The target is inorganic diphosphatase.

Target sequence: MKNEIFPVVIETPKGSTEKYDFDKKAGYYKLSKILPAGMIFPYDFGFIPRTKGQDGDPLDMIVISEFKSFPGCMMDCRLLGAIKAEQGRSGDKLIRNDRYLSIPVYSRNFRKLNAIEEISKSMITELEDFFINYNKAEGKIFKILGTLDRNSAIKQIKFK

Starting nanobody sequence: EVQLVESGGGLVQAGGSLRLSCAASGFTFSGYFMDWYRQAPGKQRVVVASIANIFFTEYSNSVKGRFTISRDNAKNTVYLQMNSLKPEDTAVYYCAAEDFLYAGSGPDYWGQGTQVTVSS

This is the structural model for those sequences.
């Protein structure tokens, strides 16, 4: 049976002007960078435990909700799909680094949203633009390849 | 003093059922993946079922549809309901726990195991 609800650990909360990453060796969340002036994370950003992407890190999850969390907050999130993307420095081979999209199971405002296709085009574009500009400020390319529906995204999530 | 203590193993005829239990102590149970592994004679220990919560379970292909993992956080206990047992299910079954934050390197804690033997 394929799961539609995934555990997510938040690293960087909605509204943050800072990016946090969990440092497994230290056992603490560390400040990893400060965003350029005027830029904030539009939603909670975290990872799916026990997964591994092409970059060696767990798969990244955006959690769309009416609230914000804190670094280390664990949520049960219903998957909507993914934004397909590649990432890397200009001139280098780009690596797949998709952004999975979900809603917390307890969300009241978004409980009827079931699929990425139901998210407004302007909201998807704003998310895409955030990551493009965020990466550009780091000297990186974030190349949009399209979207994955929920079933395709579920098949792509491998636990290891 | 972390402890994981399995119980419920035994001898059963093929087609039968067993229910394994694992009582946990010494850590914040709700913050851990709970797994069942098994090790057949001469084989590597492999995961057969995992649970994060009531929304997220995973099974190996060899046990899908026959085994059900569940947990009761109030009792700090994880269960494995094993139905339609086959001789190939004969193994020592281990309870294991892995912290959500540190997950990816394998379980942090292991039980001592309980023997399950399925006769033809």
């Amino acid at each position: 049976m394929k799961n539609e609800i995934f555990p997510v650990v938040i690293e960087t909360p909605k509204g943050s002007t800072e990016k946090y990453d969990f440092d497994k060796k230290a056992g603490y969340y560390k400040l990893s960078k400060i965003l350029p002036a005027g830029m904030i994370f539009p939603y909670d950003f975290g990872f799916i435990p026990r997964t591994k992407g092409q970059d060696g890190d767990p798969l990244d999850m955006i959690v769309i909700s009416e609230f914000k969390s804190f670094p280390g907050c664990m949520m049960d999130c219903r998957l909507l799909g993914a934004i397909k993307a590649e990432q890397g420095r200009s001139g280098d081979k780009l690596i797949r680094n998709d952004r999975y999209l979900s809603i917390p199971v307890y969300s009241r405002n978004f409980r009827k949203l079931n699929a990425i296709e139901e998210i407004s085009k302007s909201m998807i574009t704003e998310l895409e633009d955030f990551f493009i500009n965020y990466n550009k400020a780091e000297g990186k390319i974030f190349k949009i390849l399209g979207t994955l529906d929920r079933n395709s995204a579920i098949k792509q999530i491998k636990f290891k | 003093e972390v402890q994981l203590v399995e119980s419920g193993g035994g001898l059963v005829q093929a087609g039968g059922s067993l229910r394994l239990s694992c009582a946990a102590s010494g850590f914040t149970f709700s913050g851990y993946f709970m797994d069942w592994y098994r090790q057949a004679p001469g084989k590597q220990r492999v995961v057969v079922a995992s649970i994060a919560n009531i929304f997220f379970t995973e099974y190996s292909n060899s046990v899908k549809g026959r085994f059900t993992i569940s947990r009761d956080n109030a009792k700090n206990t994880v269960y494995l309901q094993m139905n339609s047992l086959k001789p190939e299910d004969t193994a020592v079954y281990y309870c294991a726990a892995e912290d959500f934050l540190y997950a990816g390197s394998g379980p942090d804690y292991w039980g001592q195991g309980t023997q399950v033997t399925v006769s033809s």

Nothing here has been measured in an assay: the structures and all effects on binding are a model's predictions.

## Mutant 1: three positions in CDR3

The nanobody carrying Leu101Ala, Ala103Ser and Ser105Glu ranks worse than the starting design, which remains the running best. Leu101 lies against target Val9 and Phe22, whereas alanine holds only Phe22. Ser103 trades a backbone hydrogen bond to target Lys24 for contacts with target Pro49 and Arg50, and Glu105 forms a salt bridge with that lysine. These gains apparently do not offset the losses.

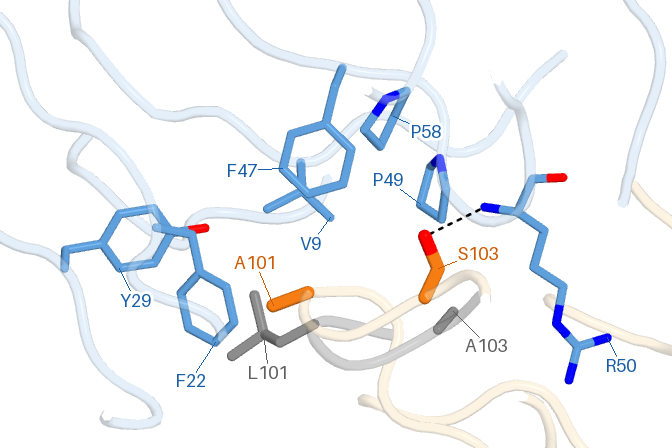
Leu101Ala and Ala103Ser, with old side chains in gray and new ones in orange, near target Val9, Phe22, Pro49 and Arg50 in blue. Dashes in these pictures mark polar contacts in a single prediction; the description keeps to bonds found in a majority of the models.

## Mutant 2: positions 57 and 103

Thr57Ala in CDR2, together with Ala103Ser, is expected to reduce affinity greatly. The original residues make backbone hydrogen bonds to target Asn3 and Lys24, respectively. The mutant cannot be placed reliably on the target, so contacts do not explain the drop.

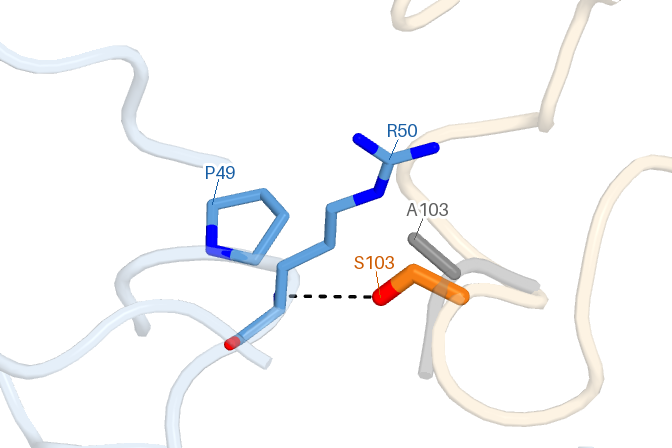
Ala103Ser beside target Pro49 and Arg50.

## Mutant 3: one position in each CDR

Asp35Tyr, Glu58Asn and Leu101Glu give what is expected to be a much weaker binder. Its binding mode is uncertain, but tyrosine cannot keep the salt bridge between Asp35 and target Arg50, and Glu101 brings a charge to a hydrophobic site. Asn58 may also disturb the contacts of Glu58 with target Asn3 and Phe159.

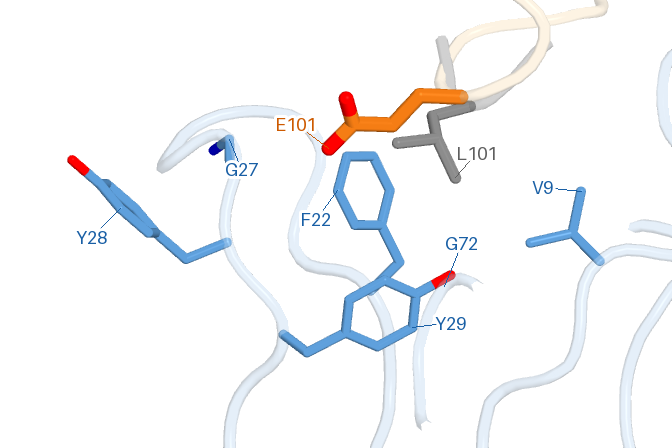
Leu101Glu, overlaid on the earlier design's pose, near target Val9, Phe22 and Tyr29.

## Mutant 4: positions 101 and 103

Leu101Ala and Ala103Ser, now without Ser105Glu, rank worse than the running best. Ala101 only grazes the target's Val9, Phe22, Tyr29 and Phe47, while Ser103 meets target Pro49 and hydrogen-bonds to the neighboring Arg50 backbone. The pair is therefore unfavorable without Glu105, possibly because alanine fills the hydrophobic site poorly.

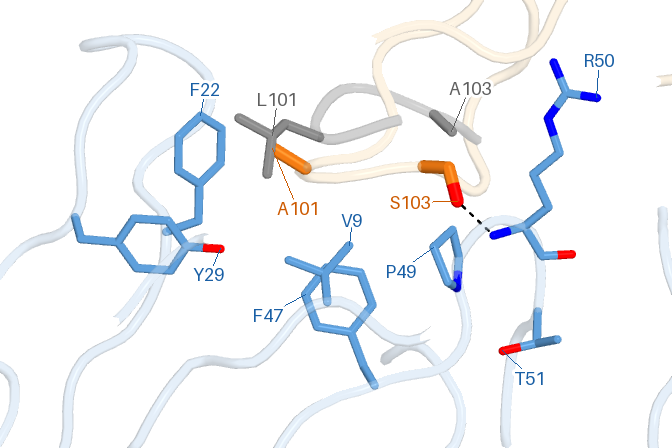
Leu101Ala and Ala103Ser with target Val9, Phe22, Pro49 and Arg50.

## Mutant 5: two phenylalanines

With Phe33Gln in CDR1 and Phe100Trp in CDR3, the design ranks far worse. Phe33 normally rests on target Pro7, Pro49 and Arg50, and Phe100 on target Met74. No dependable complex emerges, so losing the first ring and enlarging the second are both possible causes.

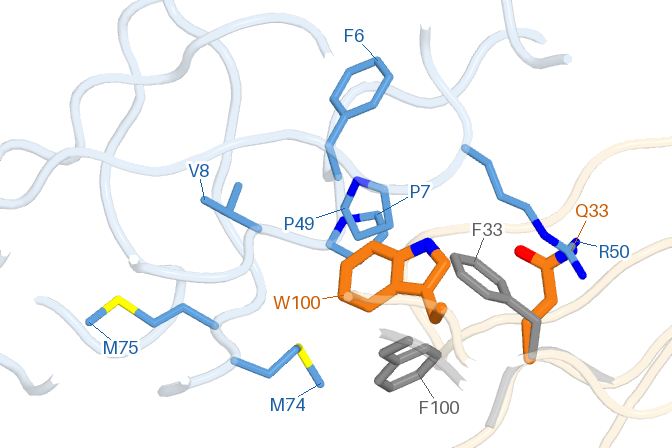
Phe33Gln and Phe100Trp, overlaid on the earlier design's pose, near target Pro7, Pro49, Arg50 and Met74.

## Mutant 6: positions 53 and 101

Asn53Thr and Leu101Pro are expected to leave affinity about unchanged, and neither is carried forward. Thr53 preserves the CDR2 hydrogen bond to target Asp76 and adds packing there. Pro101 keeps target Phe22 but loses Val9, while the binder's Tyr102 gains a hydrogen bond to the backbone of target Gly27. Losing the valine contact thus seems tolerable, perhaps because other contacts compensate.

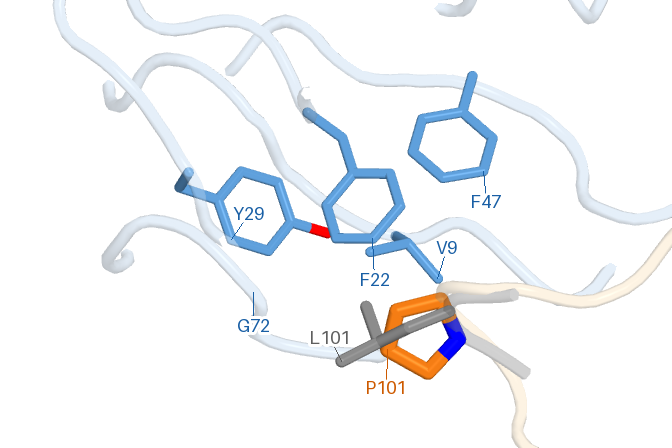
Leu101Pro near target Val9, Phe22, Tyr29 and Phe47.

## Mutant 7: positions 101 and 104

Combining Leu101Tyr with Gly104Ala is expected to reduce affinity sharply. Tyrosine may be too bulky for the leucine's site, or a side chain may be unwelcome at Gly104, which only brushes target Lys24 and Lys160. The modelled complex is too uncertain to decide.

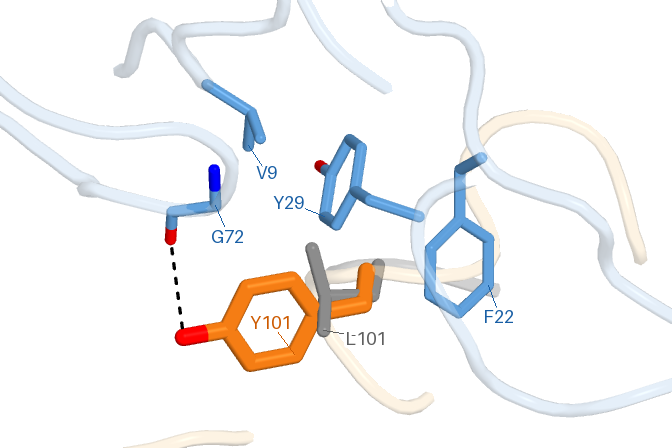
Leu101Tyr near target Val9, Phe22, Tyr29 and Gly72.

## Mutant 8: positions 55 and 58

The CDR2 mutant Phe55Tyr with Glu58Gln is expected to be a weaker binder. Tyr55 retains the packing on target Ile5 and Asp76 and adds Val105, and the binder's Ala103 gains contact with target Pro49. However, Gln58 scarcely reaches target Phe159, and both it and Thr57 lose their hydrogen bonds to target Asn3, which may outweigh the gains.

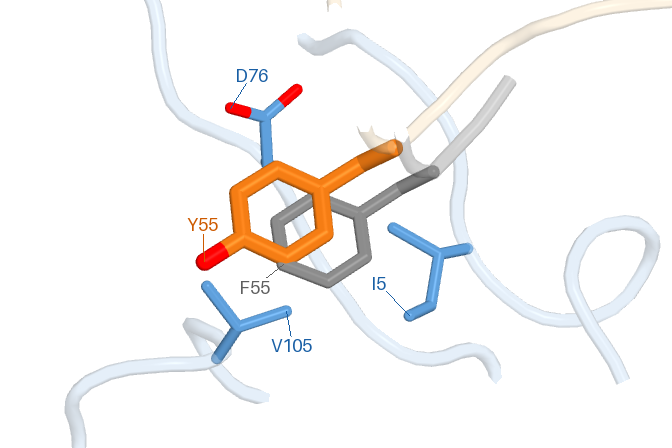
Phe55Tyr beside target Ile5, Asp76 and Val105.

## Mutant 9: positions 33, 55 and 103

Phe33Lys, Phe55Met and Ala103Glu together rank far worse. The mutations remove two aromatic rings that lie against the target and introduce two charges. Lysine could be particularly ill-suited beside the positive target Arg50, although there is no trustworthy structure to confirm this.

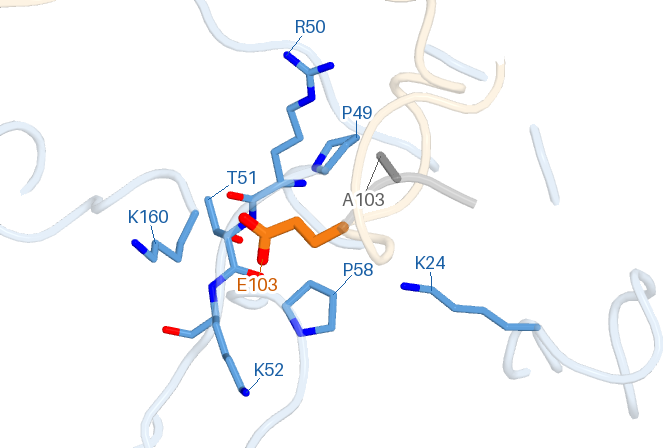
Ala103Glu, overlaid on the earlier design's pose, near target Lys24, Arg50, Lys52 and Lys160.

## Mutant 10: positions 56 and 103

Phe56Arg with Ala103Thr is expected to make a much weaker binder. Phe56 sits among target Asn3, Phe6, Pro7 and Phe159, a largely nonpolar patch that probably suits arginine poorly. The new contacts cannot be assigned, and Thr103 may share responsibility.

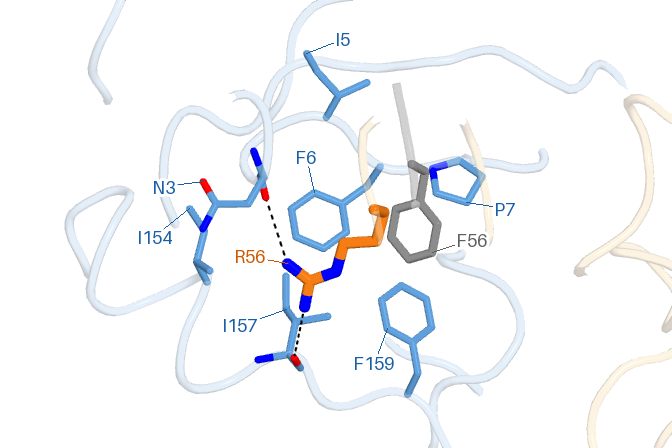
Phe56Arg among target Asn3, Phe6, Pro7 and Phe159.

## Mutant 11: side-chain size in CDR3

Leu101Phe and Ala103Gly rank far worse than the running best. Their placement is unresolved. As with tyrosine, a ring at 101 may fit against target Val9 and Phe22 less well than leucine does, while glycine could loosen the loop.

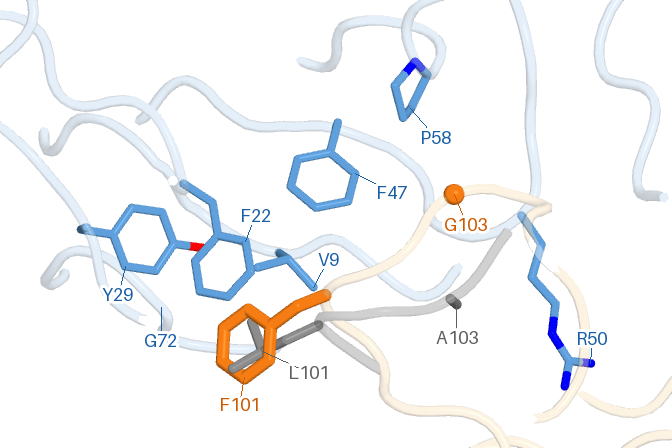
Leu101Phe and Ala103Gly near target Val9, Phe22, Arg50 and Pro58.

## Mutant 12: positions 53, 57 and 99

Asn53Ser, Thr57Ala and Asp99His are expected to enhance affinity, and this mutant becomes the running best. Ser53 keeps the hydrogen bond to target Asp76, and Ala57 keeps the backbone hydrogen bond to target Asn3. Position 99 in CDR3 makes no lasting target contact before or after. These contacts do not explain the gain, but Thr57Ala, also present in mutant 2, is evidently acceptable in this combination.

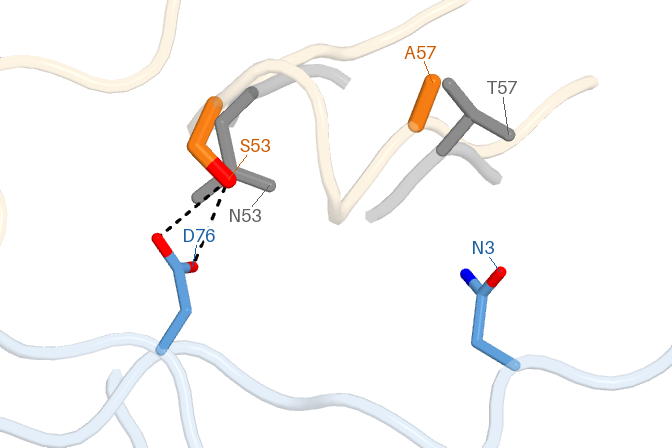
Asn53Ser and Thr57Ala with target Asp76 and Asn3.

## Mutant 13: positions 98, 100 and 103

Adding Glu98Gln, Phe100Leu and Ala103Tyr to the new running best makes it rank worse. Gln98 replaces a salt bridge to target Arg50 with a hydrogen bond, and Leu100 still meets target Met74. Tyr103 lies on target Lys24, Phe47 and Pro58, whereas Ala103 in this background rests on target Arg50. The binder's Glu58 regains a hydrogen bond to target Asn3, but its Phe33 loses target Pro7, suggesting that the changes unsettle existing packing.

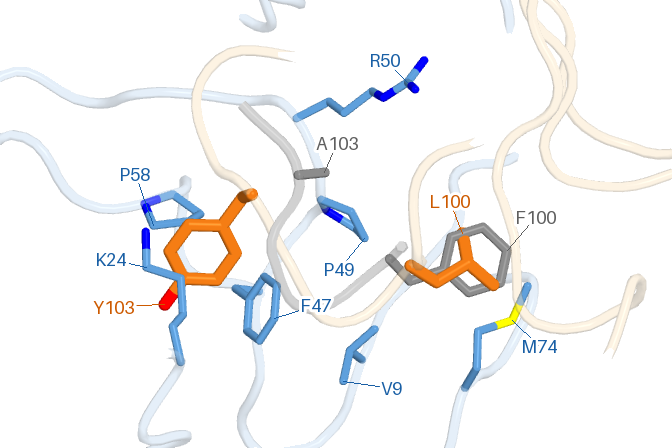
Ala103Tyr and Phe100Leu near target Lys24, Phe47, Pro58 and Met74.

## Mutant 14: two leucines

Phe56Leu and Gly104Leu are expected to reduce affinity substantially. Leucine may cover target Phe6, Pro7 and Phe159 less fully than the ring at 56 does. Gly104 has no persistent target contact, but its flexibility could matter to CDR3. Without a reliable complex, both explanations remain tentative.

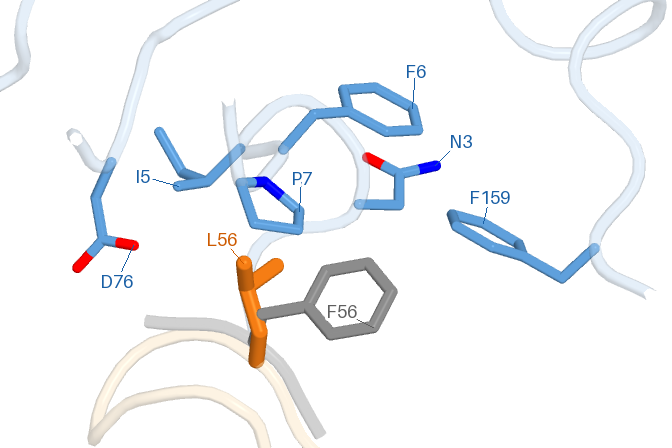
Phe56Leu among target Asn3, Phe6, Pro7 and Phe159.

## Mutant 15: positions 100, 104 and 106

The mutant bearing Phe100Val, Gly104Tyr and Gly106Trp ranks far worse. Valine offers target Met74 less surface, and large rings replace two glycines that do not steadily engage the target. A distorted CDR3 is plausible, though the prediction settles on no clear arrangement.

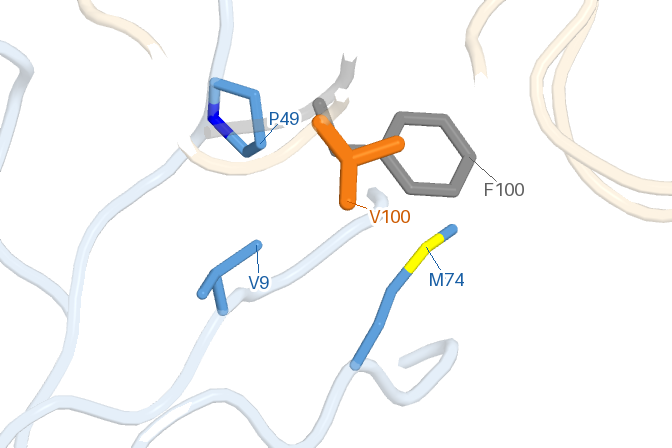
Phe100Val near target Val9, Pro49 and Met74.

## Mutant 16: neighbors in CDR2

With Ala57Ile and Glu58Asp, the nanobody is expected to be a far weaker binder. Ile57 loses the backbone hydrogen bond to target Asn3, and Asp58 lacks even the faint contacts that Glu58 makes with target Asn3 and Phe159 in the running best. The binder's Ala52 also leaves target Pro7, suggesting that this stretch of CDR2 pulls away.

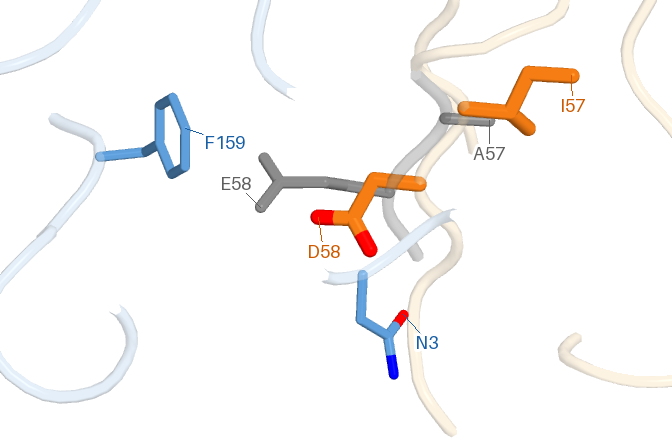
Ala57Ile and Glu58Asp with target Asn3 and Phe159.

## Mutant 17: two glutamates

Glu58Arg and Glu98Trp are expected to enhance affinity, and both are kept in the running best. Where glutamate made only glancing contact, Arg58 hydrogen-bonds to the backbone of target Ile5 and lies against target Phe159. Trp98 gives up the salt bridge to target Arg50 but still packs there and also reaches target Lys160. Elsewhere, Phe55 gains target Tyr106 and Ala103 gains target Pro58. The larger side chains seem to repay the lost charge pair, although neither mutation is tested alone.

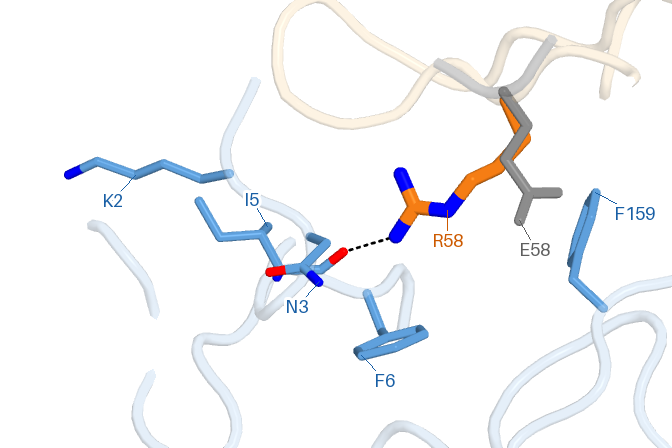
Glu58Arg near target Asn3, Ile5, Phe6 and Phe159.

## The resulting design

Mutant 17 is the overall best and ranks far better than the starting design. It carries Asn53Ser, Thr57Ala, Glu58Arg, Glu98Trp and Asp99His, and its interface is predicted with confidence.

Final sequence: EVQLVESGGGLVQAGGSLRLSCAASGFTFSGYFMDWYRQAPGKQRVVVASIASIFFARYSNSVKGRFTISRDNAKNTVYLQMNSLKPEDTAVYYCAAWHFLYAGSGPDYWGQGTQVTVSS

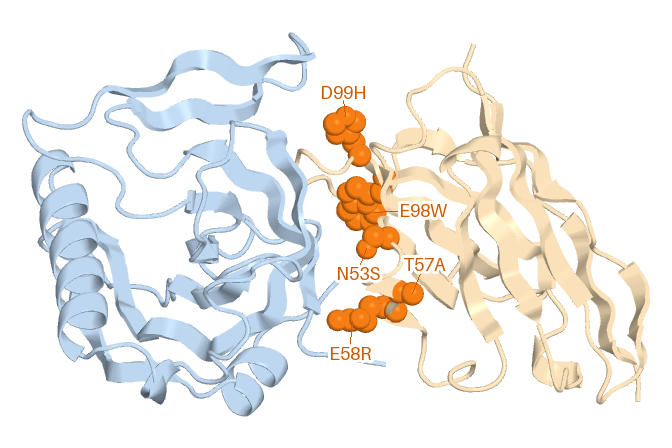
The final complex, with the target in pale blue, the binder in pale orange and side chains that differ from the start as orange spheres.

Against this target, the predictions favor an interface built on aromatic and hydrophobic side chains. The binder's Phe33 covers target Pro7, Pro49, Arg50 and Phe159; its Phe55 covers target Ile5, Asp76, Val105 and Tyr106; and its Phe56 covers target Phe6, Pro7 and Phe159. In CDR3, Phe100 meets target Met74, Leu101 meets target Val9 and Phe22, and Tyr102 meets target Lys24.

Around this core, the favored design keeps an acid at 35 and a serine at 50 to engage target Arg50, and a small hydrogen-bonding residue at 53 for target Asp76. It pairs a long arginine at 58 with a broad tryptophan at 98, and stays small at 57 and 103.

The predictions disfavor replacing the core phenylalanines, placing alanine, an acid or an aromatic ring at 101, and substituting Ala103 or the CDR3 glycines. Because every mutant combines mutations, these preferences are inferred from combinations rather than established position by position.